Q: How can a small helical binder cover a patch of leucines, valines and isoleucines while accommodating the polar and charged groups around it? That is the problem posed by this site on vacuolar protein sorting-associated protein 8 homolog isoform X1, from Atlantic salmon.

The target sequence is MMDSVENCLIHLDITSLDIQQVVQMCWDNQLYDAMIYVFNRGMNDYINPMEKLFQVIGPPLREGKALTDEQVVMGNKLLVYISCSLAGRAYPLGDIPEDLVSQVKNQVLVCIRDRFLE

The starting 63-residue binder is MKKKEELEKQKKENDEAMKELIENLKPAADDDDDDEDYEKVIKILMEYMEGFKKEVEKKIKKQ

Predicted starting complex, target first:
Amino acid sequence: MMDSVENCLIHLDITSLDIQQVVQMCWDNQLYDAMIYVFNRGMNDYINPMEKLFQVIGPPLREGKALTDEQVVMGNKLLVYISCSLAGRAYPLGDIPEDLVSQVKNQVLVCIRDRFLE
Amino acid sequence: MKKKEELEKQKKENDEAMKELIENLKPAADDDDDDEDYEKVIKILMEYMEGFKKEVEKKIKKQ
């Protein structure tokens, strides 16, 4: 199921056209891996997908509230995503382009420092 | 049954991701600013990972 959507996205000429609509469709349909793919590969954006996932799971964790099953899935993806990014790997498979690895690592660390608590 | 197995798989992935994160956050910082920023990031991540781990364990216990 997820593989079919991701395969279609690979064939798209990902320019400015419709890319935000694709992201919104993925988000609305719980296709988080596809959403991450479009952000990373289509927009060269490694930060917005982690912010979107954190906005859902961060507040309930800080407040000590129970997470839904979907939020557990989202939280696991967020942690794996951060781990991949700091290791120079793309989520969930592949590598971050070599010339972007240091930049992505720094952007992720700054995002956590500045956005996750403050 | 499947729910419990999925939750335990997620817990294992979480533990491995946390270990990898700690390893990648260790790089020696030559500057004082880098040390302070790394400590803040580590603290933030440890708090969220611990909270997330507890929630997963609660769900497994209920299964």

A: It lays two helices across the patch, so each side chain facing the target has to suit the chemistry opposite it. All structures and binding outcomes here come from a structure prediction model, not from measurement. Each step makes replacements in the parent, the best binder so far, and is compared with it.

Q: What does L21I do? On the binder's first helix, L21 rests against target I82, S83 and L86.

A: The result is superior by the score and becomes the parent. I21 keeps those contacts and adds target L79, while binder N14 gains a hydrogen bond to target N76. The branched isoleucine probably fits this hydrophobic surface better.

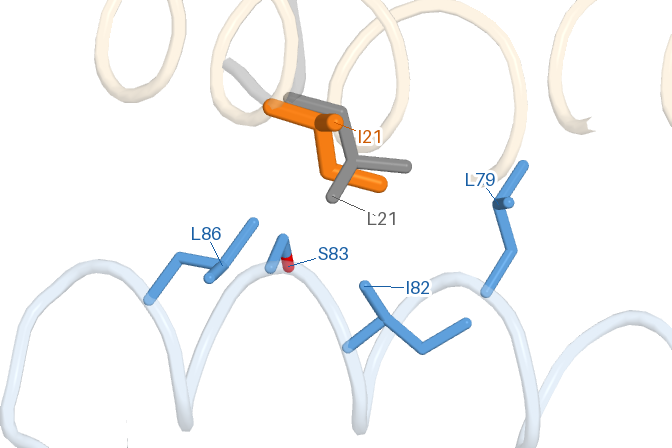
L21I beside target L79, I82, S83 and L86, with the old side chain gray, the new one orange and target residues blue. Each close-up shows one of several predicted models, with close polar atoms joined by dashes; the discussion ignores those that don't recur across predictions.

Q: One turn earlier, A17 touches target L79 and V80. What about A17D?

A: By the score, it is inferior. D17 keeps only V80, and a carboxylate likely pays for shedding water beside these nonpolar residues.

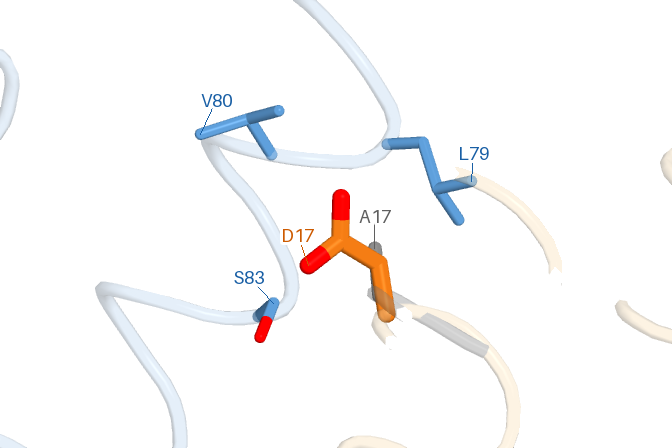
A17D with target L79, V80 and S83.

Q: And Q10S+E13L? In the first helix, Q10 lies against target N76, while E13 grazes N76 and V80.

A: The pair is inferior to the parent. Both new side chains make only glancing contacts, and binder N14 stops packing against N76. Thinner coverage there may be the cause, but the two effects cannot be separated.

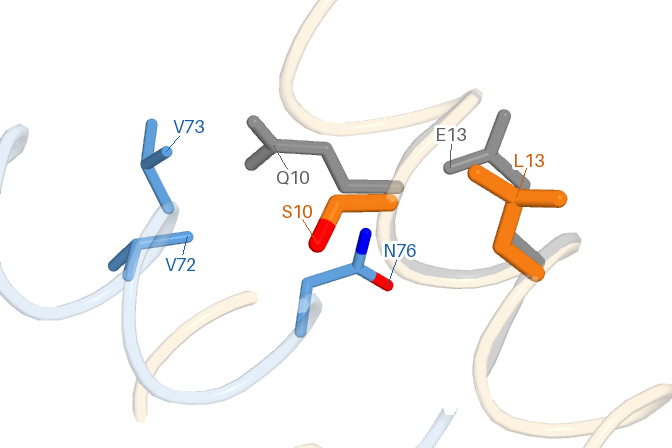
Q10S+E13L with target V72, V73 and N76.

Q: Near the start of that helix, L7 just brushes target V72. How does L7M fare?

A: It scores as inferior. M7 reaches target D69, a poor partner for a nonpolar chain, and binder I21 loses target L79, though neither clearly explains the result.

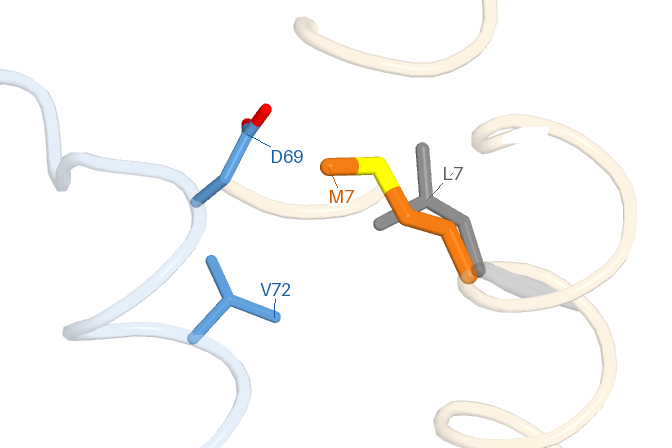
L7M with target D69 and V72.

Q: What happens with M18K, where the first helix's methionine leans on target L79?

A: The score marks it inferior. K18 has no lasting contact with the target, plausibly because its charge prefers water to the leucine that methionine covered.

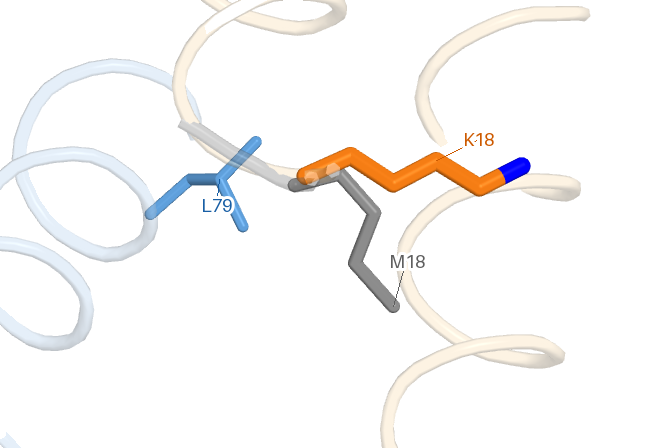
M18K with target L79.

Q: Late in the first helix, L25 meets target L86 and L109. What comes of L25E?

A: It is level with the parent, which stays. E25 gives up both contacts, while the second helix picks up others, including binder L45 against target I82. These may compensate, or position 25 may matter little.

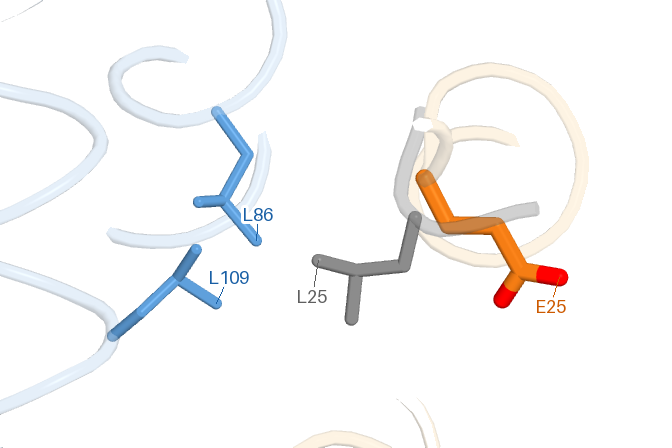
L25E with target L86 and L109.

Q: How about N14T+I21F? N14 hydrogen-bonds to target N76 and touches L79, and I21 spans target L79, I82, S83 and L86.

A: The score is essentially unchanged, and the pair is not kept. T14 preserves the hydrogen bond, F21 touches only L79 and I82, and binder N24 gains a hydrogen bond to target S83. Gains and losses may cancel.

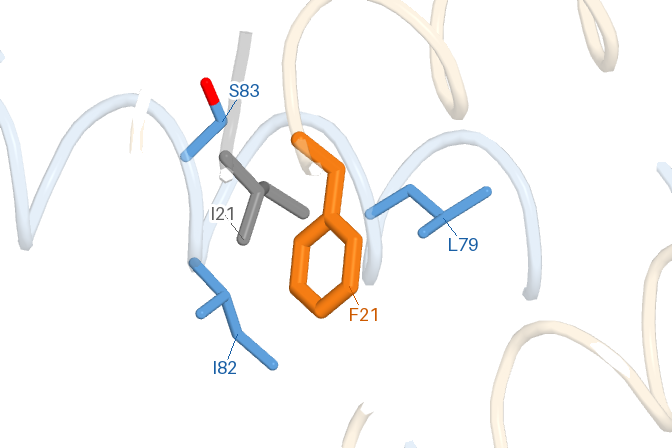
I21F with target L79, I82 and S83, the old binder laid onto the new pose.

Q: On the second helix, I44 contacts target I112, R113, F116 and L117. What does I44V change?

A: Little by the score, so the parent stands. The shorter valine holds I112 and L117 only, suggesting that the rest of isoleucine's packing is dispensable.

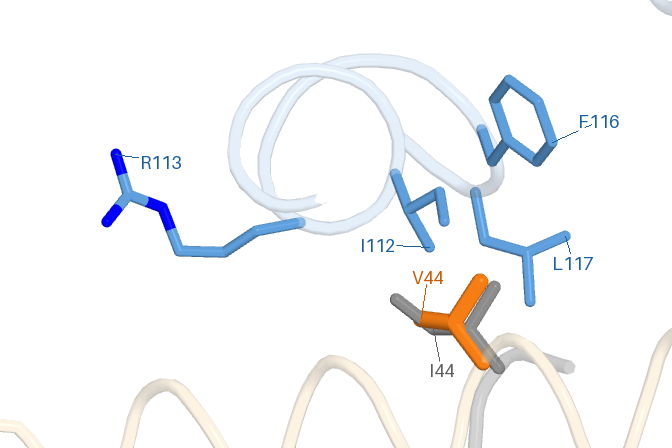
I44V with target I112, R113, F116 and L117.

Q: Late in that helix, K59 forms a salt bridge with target D69, hydrogen-bonds to the L67 backbone and lies along T68 and V72. And K59A?

A: That variant is inferior. Alanine loses all of these contacts. Lysine seems well suited here, offering a hydrocarbon stem to the valine and a charged tip to the aspartate and backbone.

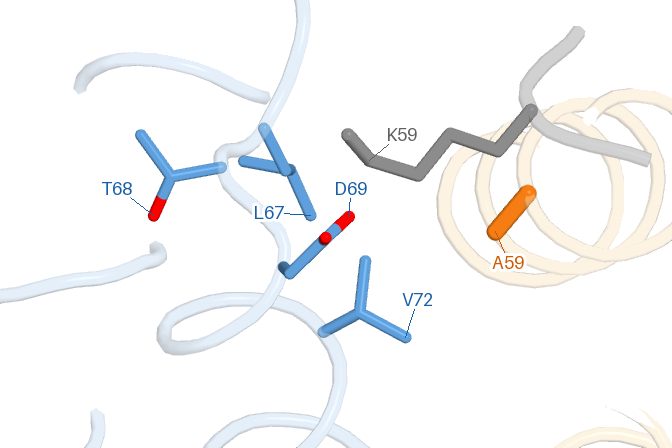
K59A with target L67, T68, D69 and V72.

Q: What does A17Y do, replacing the alanine against target L79 and V80?

A: It ties with the parent and is set aside. Y17 keeps both contacts and adds S83. There is evidently room for a ring, whose nonpolar face probably suits these neighbors better than aspartate does.

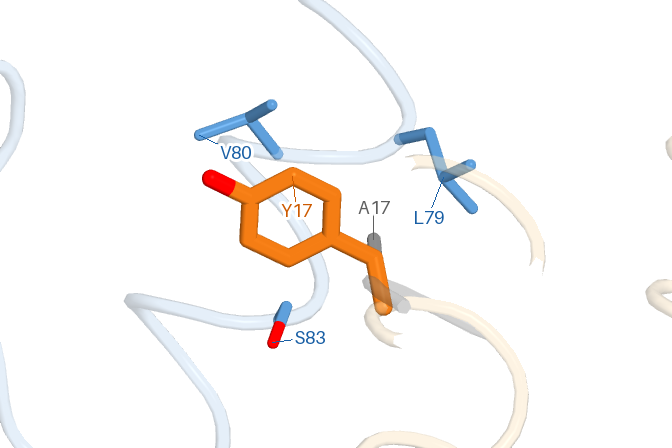
A17Y with target L79, V80 and S83.

Q: E55, on the second helix, sits against target A66 and L67. How does E55K turn out?

A: Inferior by the score. K55 gains hydrogen bonds to the backbone of target G64 and K65, but binder N14 loses its side-chain hydrogen bond to target N76. That loss, or positive charge placed near K65, may outweigh the gain.

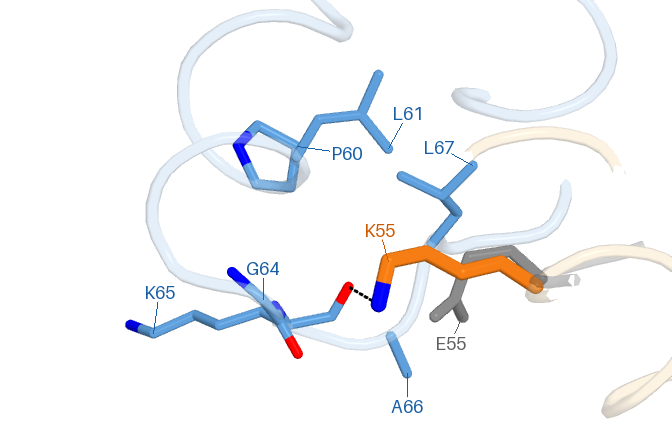
E55K with target P60, L61, G64, K65, A66 and L67.

Q: What about K3A+Y38T? K3 in the first helix pairs with target D69, and Y38 in the second skims target L109.

A: The score hardly moves, and the parent remains. Neither new residue holds a contact. Both positions look peripheral, perhaps in part because binder K59 also serves D69.

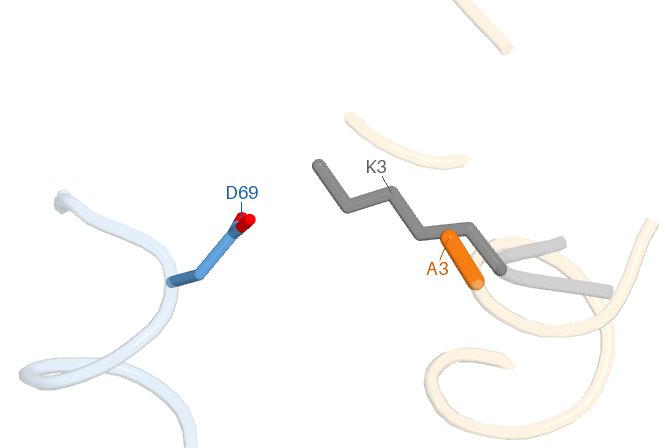
K3A with target D69.

Q: Q10 packs against target N76. What follows from Q10Y?

A: A design superior by the score, which takes over as parent. Y10 covers target V72 and V73 as well as N76. Its broad ring likely shields valines that glutamine leaves exposed.

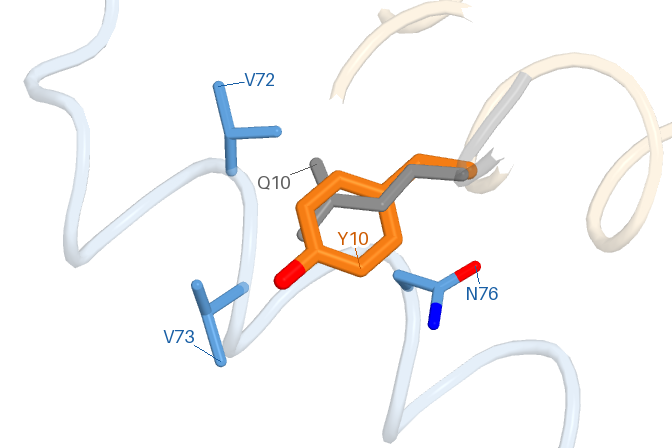
Q10Y with target V72, V73 and N76.

Q: And V56A, at a second-helix valine that only grazes target V72?

A: It is far inferior. A56 has no stable target contact, binder Y10 loses V72, and binder E20 loses its hydrogen bond to target S83. The valine's own contact hardly explains so large a drop, so it may instead support the packing of the two helices.

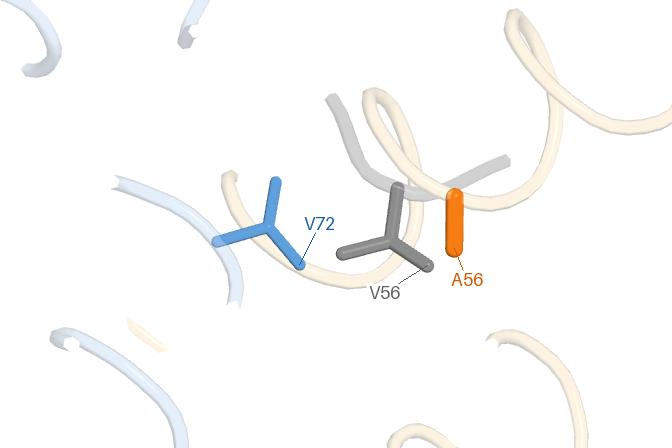
V56A with target V72.

Q: Consider F52G+E55Q in the second helix. F52 nestles among target L61, L67, V72, G75 and N76, and E55 touches L67.

A: By the score this is inferior by a wide margin. The binder shifts on the target, G52 scarcely reaches V72, and Q55 touches V72 and hydrogen-bonds to the L67 backbone. Trading a large ring for helix-weakening glycine is the likely cause, although the step does not isolate it.

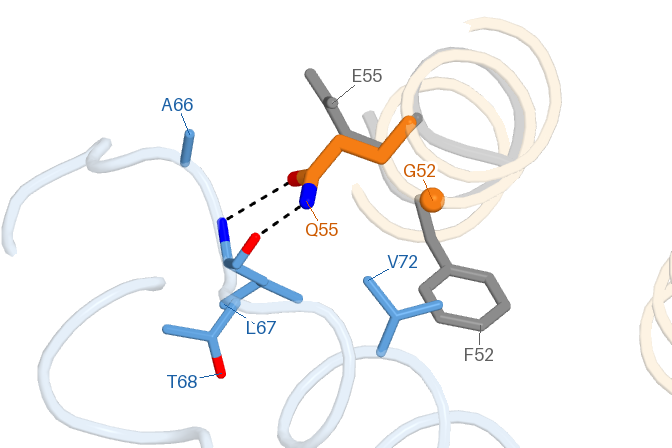
F52G+E55Q with target A66, L67, T68 and V72, the old binder laid onto the new pose.

Q: In this parent, A17 touches target L79. What does A17N bring?

A: An inferior score, even though N17 reaches L79, V80 and S83. With aspartate also inferior and tyrosine level, the inference is that short polar groups sit badly on this nonpolar spot.

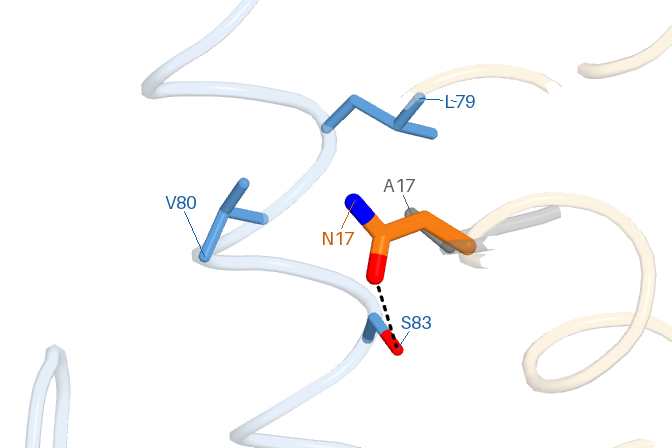
A17N with target L79, V80 and S83.

Q: What of A28V+I44R? A28 lies in the binder's loop with no regular target contact, and I44 meets target I112, R113 and L117.

A: The combination is superior and becomes the parent. V28 still makes no steady contact. R44 lies against target F116 and hydrogen-bonds to its backbone, while binder Y48 gains packing with target G58 and R62. Arginine's long stem and polar tip may suit this edge, but the credit belongs to the pair.

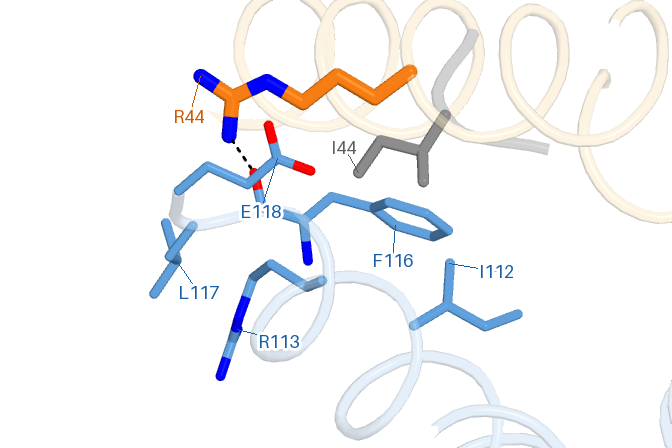
I44R with target I112, R113, F116, L117 and E118.

Q: Which design is best overall?

A: The one carrying Q10Y+L21I+A28V+I44R. It is far superior to the start by the score, and its predicted interface is confident.

Its sequence is MKKKEELEKYKKENDEAMKEIIENLKPVADDDDDDEDYEKVIKRLMEYMEGFKKEVEKKIKKQ

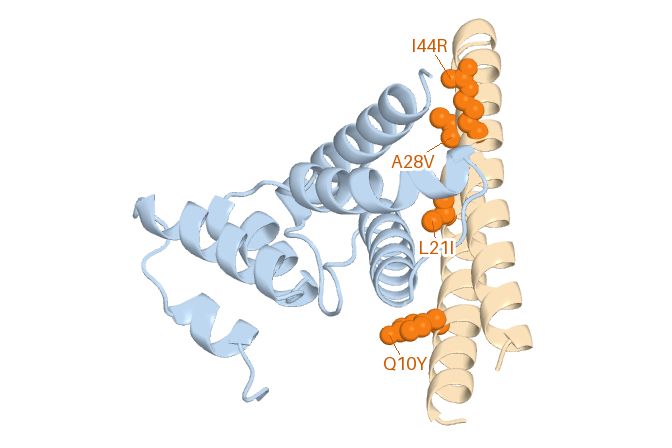
The final complex, with the target pale blue, the binder pale orange and side chains that differ from the start as orange spheres.

Q: What does this target want from a binder?

A: The predictions favor nonpolar coverage with polar groups placed where they find partners. On the binder's first helix, that means an aromatic ring at 10 near target V73 and N76, alanine or tyrosine at 17, methionine at 18 against target L79, and isoleucine at 21 against target I82 and L86. A hydrogen-bonding residue at 14 suits target N76.

On the second helix, they favor keeping the F52 and E55 pair, valine at 56, and lysine at 59 facing target D69. Arginine at 44 is favored in company with valine at 28. Binder Y48 makes broad contact, from target F54 to F116, but no step tests it. Binder positions 3, 25 and 38 appear tolerant.

The predictions disfavor short polar side chains at 17, lysine at 18 or 55, methionine at 7, and stripping down the side chains at 56, 59 and probably 52.